A phenylalanine sits on a strand of this bacterial hydrolase, with an arginine close by in the sequence and a glycine-serine loop just beyond it. Its ring is a landmark of the site that our binder, an antibody Fv, is modelled to cover.

The target: MALPLAPRPTVIYVDVDDTLVRSFGSKRIPMFPMVERVRELHERGAELYCWSTGGAAYARQTATELGLADCFVAFLPKPHLLLDDVAVKDWRMREVHPSEAPSRDVEELLRRPG

The starting design: VH: EVQLEESGPELVKPGASVKISCKASGYNFTDYLYNWLRQKPGQGLEWIGWVFYPYTEINEKFKDKATLTADTSSSIVYMHLSSLTSDDNAVYFCTRYSGDPKGHYWGEGTLLTVSS VL: DILMTQTPLSLPVSLGDQASISCRSSQSLLSDNGNNYLEWYLQKPGQSPTLLIYKASNRYSGVPDRFSGSGSGTDFTLKISRVEAEDLGVYYCFQALDTPFTFGAGTKLEVK

Structure prediction before any mutation:
């Protein structure tokens, strides 16, 4: 019996500062609506990656402090250089601001481009 | 468009108190951090404190002078200044921080004059 | 408290010249998240300060590309590649790493 070809999960990258925590200098205050939305997206089957200009260890530590570490497949630094033949602005990728993401319909956030 | 509308100029007598307001129009008030700063005539800028509802922090220098509050239903941040003297003469600014490249706003300033 | 030292305090220029303003902090402004919490503001007479540069090197929306910020840790520089009349005023650096947040004393950019 051949297995059906499963649709790939929606892949979502989540930033740390001013996304999961309000970062104002040394202050890092949890943004609980976004923390809850990330947990919900994980429960709904999204493939989540956490990234930061502060690097992978910083991203992992912050996600751990928030109780979200198990929601993420991996923790990544944000790149200083991207070697790609397509500019990021031309990628088939949606960008949703963290002030909007908690109020949007979760099914809309899970919708794949295209 | 987001705007920060500060209350109008205040002329008060020494020893009085005043409550300066900063009304944030537009988006979700509690998602943003608001600063209060002052600038005395001919001088530089000083940070007084911040509000990120329900959290606040006050510069130790102003702990007995200023109290910061917020009314989330009306989207207003308040600063209460007490025991006013001419040393408090300044323009008082509120600002909004959001981490957004377009999300940093300043109010027009509230001129406070404490007359002898 | 983090002390912010600006030099020079007065910077006379001819229009069209390059201008460079230095800001030094008494402690590193580099956070664990990889950002330097240093901002540059311009205040024209009778106006609120306007944000030029945030996180040491990022131009705020609408700021002309003749403005550039650089530096990390304790030493920061604002450069204006060709000074225009609209650039005249007082420039402030500001640290937003630790409370109390603090400003430099200002640099007055003026025509010589």
């Amino acid at each position: 019996m051949a297995l059906p070809l499963a649709p790939r999960p929606t892949v979502i990258y989540v930033d740390v500062d001013d996304t999961l925590v309000r970062s104002f200098g040394s202050k890092r205050i949890p943004m609980f609506p976004m923390v809850e939305r990330v947990r919900e997206l994980h429960e709904r089957g999204a493939e989540l990656y956490c990234w930061s200009t502060g690097g992978a260890a910083y991203a992992r530590q912050t996600a751990t402090e928030l109780g979200l570490a198990d929601c993420f497949v991996a923790f990544l630094p944000k790149p200083h250089l991207l070697l790609d033949d397509v500019a990021v602005k031309d990628w088939r990728m949606r960008e949703v601001h963290p002030s909007e993401a908690p109020s949007r319909d979760v099914e809309e956030l899970l919708r794949r481009p295209g | 468009e987001v705007q920060l509308e500060e209350s109008g100029p205040e002329l008060v007598k020494p020893g009085a108190s005043v409550k300066i307001s900063c009304k944030a129009s537009g988006y979700n008030f509690t998602d943003y951090l608001y600063n209060w700063l002052r600038q005395k005539p001919g001088q530089g800028l000083e940070w007084i404190g911040w509000v990120f509802y329900p959290y606040t922090e006050i510069n130790e220098k102003f702990k007995d002078k200023a109290t910061l509050t917020a009314d989330t239903s009306s989207s207003i941040v308040y600063m209460h200044l007490s025991s006013l003297t001419s040393d408090d003469n300044a323009v008082y600014f509120c600002t909004r921080y959001s981490g957004d490249p377009k999300g940093h706003y300043w109010g027009e300033g509230t001129l406070l004059t404490v007359s002898s | 408290d983090i002390l912010m030292t600006q030099t020079p305090l007065s910077l006379p220029v001819s229009l069209g010249d390059q201008a460079s303003i230095s800001c030094r902090s008494s402690q590193s402004l580099l956070s664990d998240n990889g950002n330097n919490y240093l901002e540059w503001y311009l205040q024209k007479p009778g106006q609120s300060p306007t944000l030029l540069i945030y996180k040491a090197s990022n131009r705020y929306s609408g700021v002309p590309d003749r403005f550039s910020g650089s530096g990390s840790g304790t030493d920061f520089t604002l450069k204006i590649s060709r000074v225009e009349a609209e650039d005249l005023g007082v420039y402030y650096c500001f640290q937003a790493l630790d409370t109390p947040f603090t400003f430099g004393a200002g640099t007055k950019l003026e025509v010589k």

The structures and binding effects here are all model predictions, so experiments could tell a different story. Numbering is sequential along each chain. Binder residues are marked VH or VL, and unmarked residues belong to the target.

At the start, VH Leu33, VH Trp50, VH Tyr97 and VL Phe101 surround that phenylalanine, Phe24. VH Glu57 forms a salt bridge with Lys27. Each variant is built from, and compared with, the best design so far, called the parent.

## Variant 1: VH 52

With tryptophan in place of VH Phe52, the predicted interface is plausibly less stable. The phenylalanine rests against Arg22 and Ile29, while the variant yields no reliable binding pose. The larger indole may not fit between them. The parent stays.

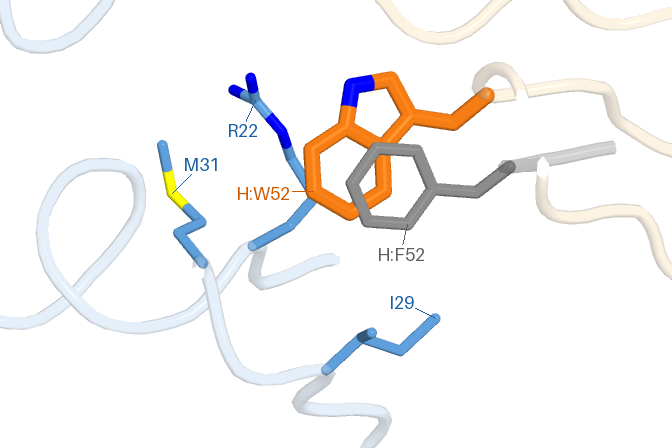
Tryptophan in place of VH Phe52 near Arg22, Ile29 and Met31, with the old side chain gray, the new one orange and target residues blue. The close-ups each come from a single predicted structure, whose polar contacts are dashed; the description keeps to bonds found in a majority of the models.

## Variant 2: VH 31

Here's what methionine in place of VH Asp31 does: it raises predicted affinity. Both residues hydrogen-bond to Arg22 through their backbone, but methionine also reaches the target's Met31, Pro33, Pro98 and Ser99. A flexible, nonpolar chain probably suits this proline-rich patch better than a short carboxylate.

The pose shifts, bringing VH Tyr53 and VH Pro54 against Phe32, while VH Tyr97 loses its packing on Arg22 and its hydrogen bond to Ser23. This becomes the parent.

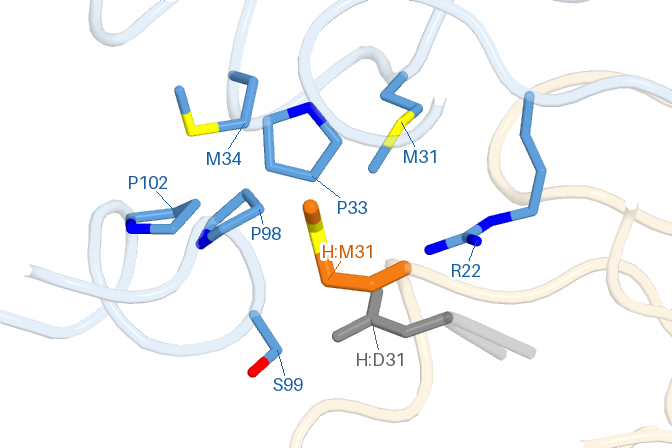
Methionine in place of VH Asp31, with Arg22, Pro33, Pro98, Ser99 and the target's Met31.

## Variant 3: VH 55 and VL 37

Modelling suggests that, with aspartate in place of VH Tyr55 and leucine in place of VL Tyr37, the binder loses much of its affinity. In the parent, the first tyrosine lies on Ile29 and Pro30, and the second on Gly25 and Ser26. The variant has no dependable pose. Losing either broad ring could be responsible, and neither mutation is kept.

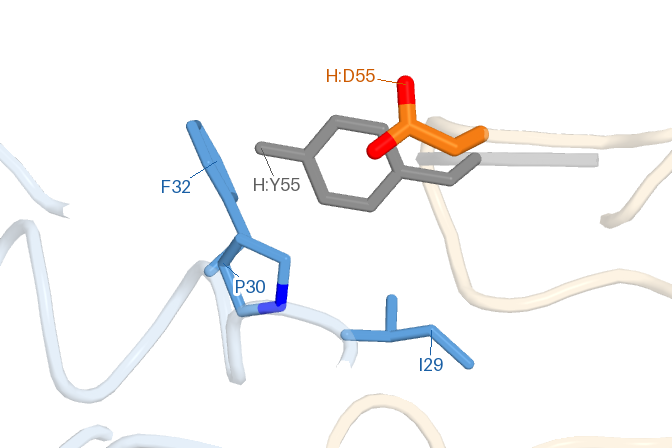
Aspartate in place of VH Tyr55 near Ile29, Pro30 and Phe32, with the variant laid onto the parent's pose.

## Variant 4: VH 30 and 98

When leucine in place of VH Thr30 and aspartate in place of VH Ser98 are introduced, predicted binding improves. Threonine only grazes Pro33, whereas the longer, nonpolar leucine settles against it. VH Asp98 hydrogen-bonds to Arg22, which the parent's serine only brushes. That bond uses the binder's backbone, so it is no evidence of a salt bridge. Either mutation could supply the gain, and both carry forward.

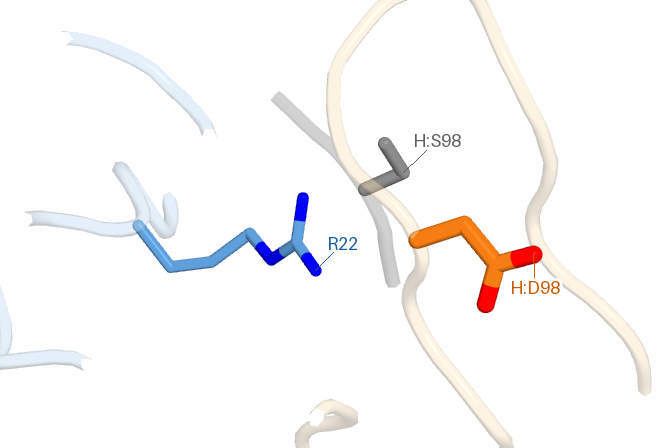
Aspartate in place of VH Ser98, beside Arg22.

## Variant 5: VH 97

With histidine in place of VH Tyr97, the modelled interface is plausibly as stable as before. Both rings lie against Phe24, so a smaller aromatic seems able to do the job. The parent keeps its tyrosine.

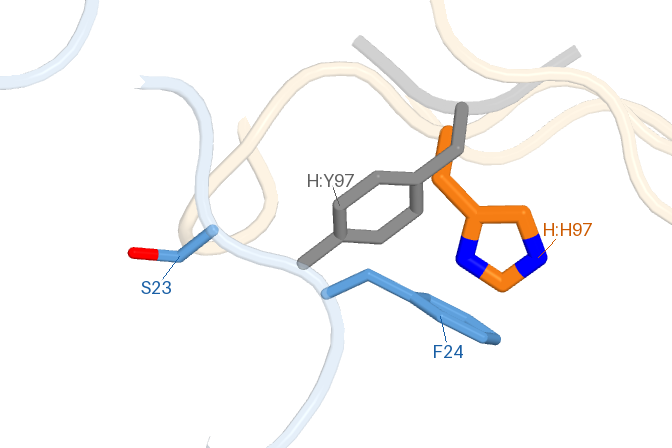
Histidine in place of VH Tyr97, with Ser23 and Phe24.

## Variant 6: VH 102 and VL 101

Glycine in place of VH Lys102, together with tyrosine in place of VL Phe101, raises predicted affinity substantially. The lysine only skims Asp18, and glycine makes no lasting contact. The phenylalanine sits against Phe24 and Lys27, while tyrosine merely brushes Lys27.

These local changes don't explain the gain, but the pose also shifts. VH Met31 leaves Pro33 and picks up Asp18 and Arg22, and VH Asn28 moves its hydrogen bond from the backbone of Ser99 to the side chain. Glycine's flexibility might help the binder reseat itself, though neither mutation is tested alone. This is the new parent.

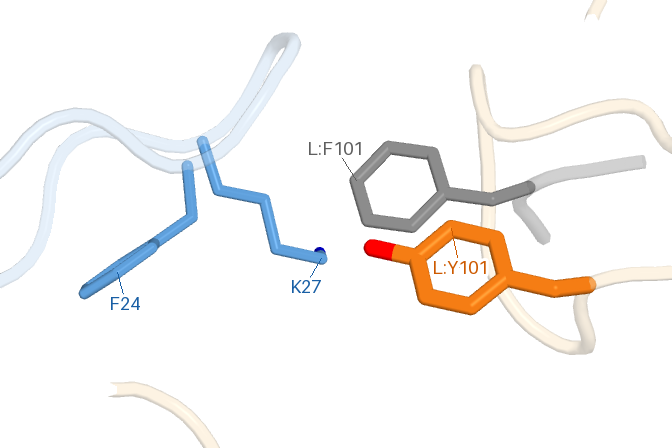
Tyrosine in place of VL Phe101, with Phe24 and Lys27.

## Variant 7: VL 33 and 97

Modelling suggests that, with lysine in place of VL Asn33 and tyrosine in place of VL Leu97, the binder retains its affinity. Neither residue at VL 33 holds a steady contact. VL 97 hydrogen-bonds to Ser26 through its backbone either way, which may explain why the side chain seems to matter little. The parent stands.

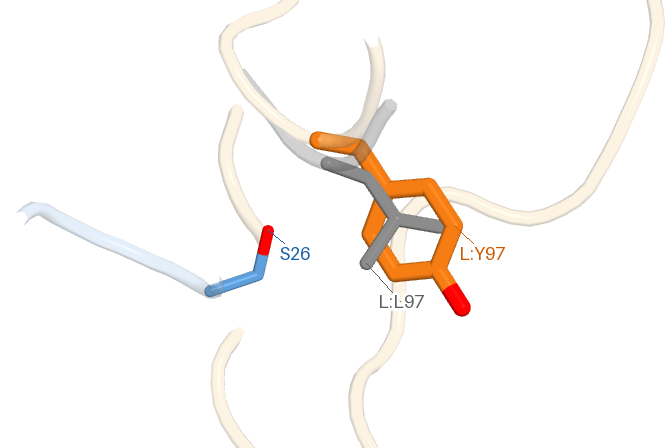
Tyrosine in place of VL Leu97, beside Ser26.

## Variant 8: VH 32 and 100

When phenylalanine in place of VH Tyr32 and lysine in place of VH Asp100 are introduced, predicted binding is greatly weakened. Either ring at VH 32 has only glancing contact with the target. The aspartate just grazes Gly25, while lysine reaches Asp18. That pairing of opposite charges looks attractive, but the pose shifts and VH Met31 loses Asp18 and Arg22, a possible source of the cost. Both mutations are dropped.

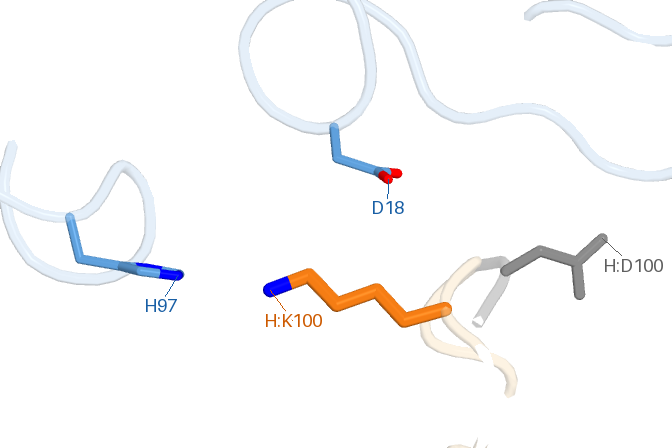
Lysine in place of VH Asp100 near Asp18 and His97, with the parent laid onto the new pose.

## Variant 9: VH 100 and VL 33

With lysine in place of both VH Asp100 and VL Asn33, the predicted interface is plausibly far less stable. VH Lys100 gives up the light touch on Gly25 and finds no steady partner. VL Lys33 lands near the like-charged Arg28, where asparagine had no lasting contact. The pose moves, and VH Met31 loses Asp18, Arg22 and His97. Since VL Lys33 is tolerated in variant 7, suspicion falls mainly on VH 100. The parent stays.

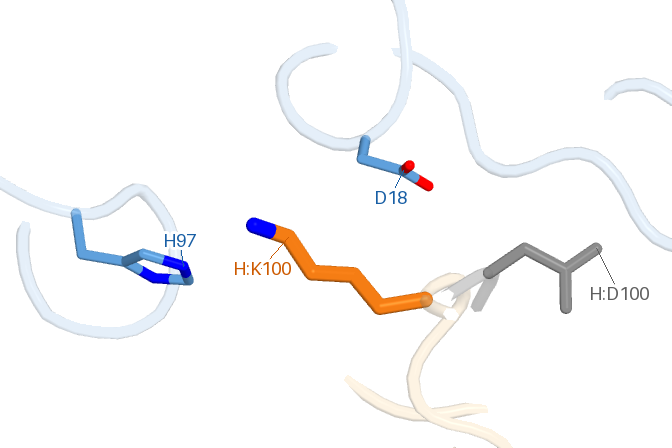
Lysine in place of VH Asp100, with Asp18 and His97 and the parent superposed on the new pose.

## Variant 10: VH 99 and 100

Tryptophan in place of VH Gly99, along with glutamate in place of VH Asp100, sharply lowers predicted affinity. Glycine lies lightly along Arg22, Ser23 and Phe24, whereas tryptophan leans on Gly25. Glutamate extends its negative charge toward Asp18. Bulk and repulsion could both contribute, and the pose again shifts VH Met31 off Asp18, Arg22 and His97. Neither mutation is kept.

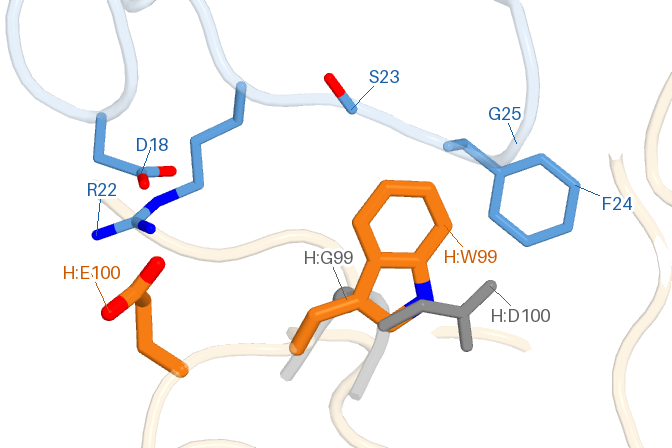
Tryptophan in place of VH Gly99 and glutamate in place of VH Asp100, with Asp18, Arg22, Ser23, Phe24 and Gly25.

## Variant 11: VH 28 and 52

Modelling suggests a large loss of affinity with glutamine in place of VH Asn28 and tryptophan in place of VH Phe52. The asparagine rests on His97 and hydrogen-bonds to Ser99, and the phenylalanine nestles among Arg22, Phe24, Ile29 and the target's Met31. No trustworthy pose emerges for the variant. This echoes variant 1, making tryptophan the likelier cause, and the parent remains.

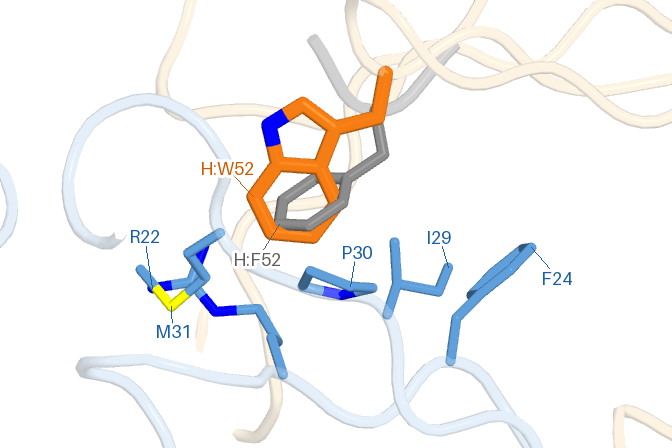
Tryptophan in place of VH Phe52, among Arg22, Phe24, Ile29, Pro30 and the target's Met31.

## Variant 12: VH 97 and VL 31

When histidine in place of VH Tyr97 and aspartate in place of VL Ser31 are introduced, predicted binding is essentially unchanged. Histidine preserves the contact with Phe24 but lacks tyrosine's hydrogen bond to the Gly25 backbone, suggesting that bond is dispensable. VL 31 has no steady contact before or after. The parent is retained.

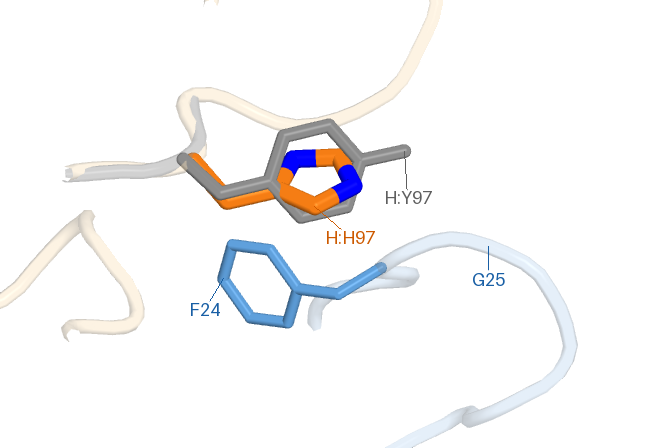
Histidine in place of VH Tyr97, with Phe24 and Gly25.

## Variant 13: VH 32 and 55

With asparagine in place of VH Tyr32 and histidine in place of VH Tyr55, the modelled interface is plausibly less stable. VH 32 only grazes Arg22 and Phe24 in both designs. VH Tyr55 spans Ile29, Pro30 and Phe32, while histidine keeps Ile29, hydrogen-bonds to the Pro30 backbone and misses Phe32. The polar bond may not repay the lost nonpolar coverage, although VH 32 could share the blame. Neither carries forward.

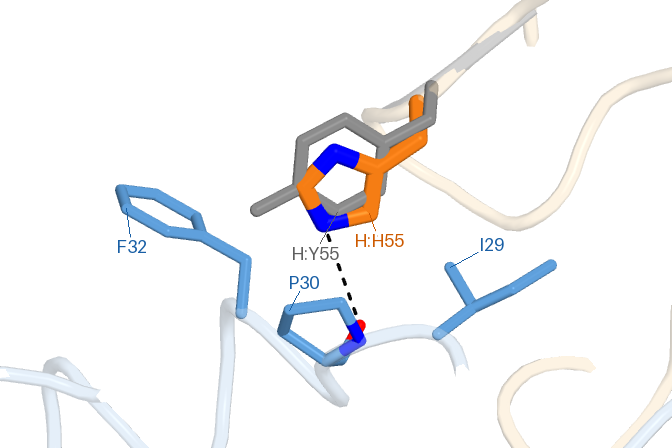
Histidine in place of VH Tyr55, with Ile29, Pro30 and Phe32.

## Variant 14: VH 28 and VL 33

Here's what serine in place of VH Asn28 and lysine in place of VL Asn33 do: they leave predicted affinity about the same. Serine gives up the packing on His97 and Ser99 but keeps a hydrogen bond to Ser99, which may be enough. VL 33 makes no lasting contact either way. The parent stays.

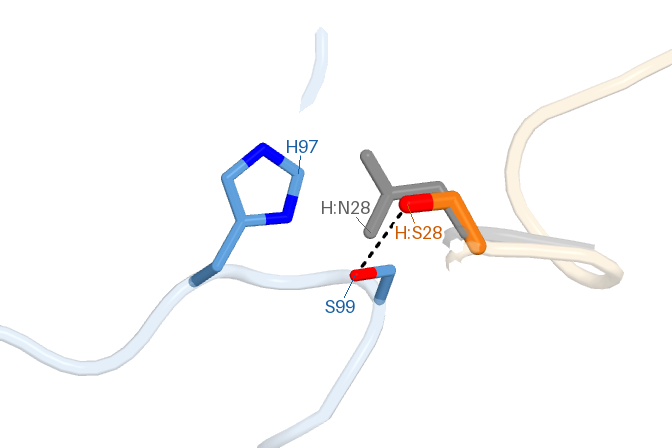
Serine in place of VH Asn28, with His97 and Ser99.

## What this target wants

The best design is variant 6, predicted to bind far better than the start. It carries VH Leu30, VH Met31, VH Asp98, VH Gly102 and VL Tyr101.

Its sequence: VH: EVQLEESGPELVKPGASVKISCKASGYNFLMYLYNWLRQKPGQGLEWIGWVFYPYTEINEKFKDKATLTADTSSSIVYMHLSSLTSDDNAVYFCTRYDGDPGGHYWGEGTLLTVSS VL: DILMTQTPLSLPVSLGDQASISCRSSQSLLSDNGNNYLEWYLQKPGQSPTLLIYKASNRYSGVPDRFSGSGSGTDFTLKISRVEAEDLGVYYCFQALDTPYTFGAGTKLEVK

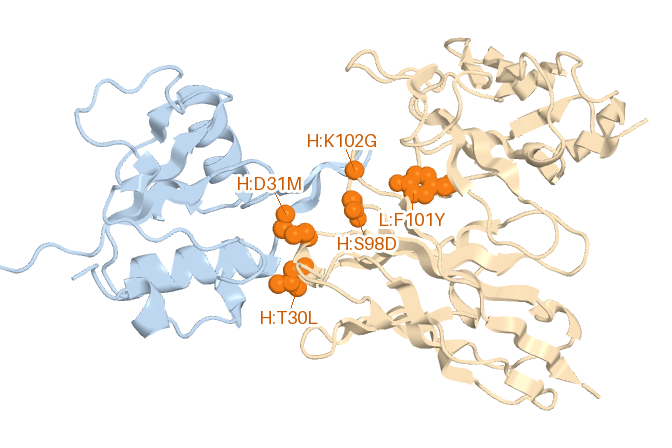
The final complex, with the target pale blue, the binder pale orange and side chains that differ from the start as orange spheres.

The predictions favor broad nonpolar coverage, led by VH. Methionine at VH 31, the only gain traced to a single mutation, ends up between Asp18, Arg22, His97, Ser99 and the target's Met31. Leucine at VH 30 covers Pro33 and Pro102. Phenylalanine suits VH 52, tyrosine at VH 55 spans Ile29 to Phe32, and either tyrosine or histidine at VH 97 serves against Phe24.

Polar contacts complete the modelled interface: a small hydrogen-bonding residue at VH 28 for Ser99, VH Glu57 for Lys27, VL Tyr37 for Gly25, and backbone bonds from VH 31 and VH 98 to Arg22 and from VL 97 to Ser26. The gain from VH Gly102 and VL Tyr101 is established only for the pair.

The predictions argue most directly against tryptophan at VH 52. They also favor leaving VH Tyr32, VH Tyr55, VH Gly99, VH Asp100 and VL Tyr37 alone, although these are only ever changed alongside another mutation. VH Asp100 deserves particular care: it hardly meets the target, yet every variant that replaces it shifts the pose and is predicted to bind much more weakly.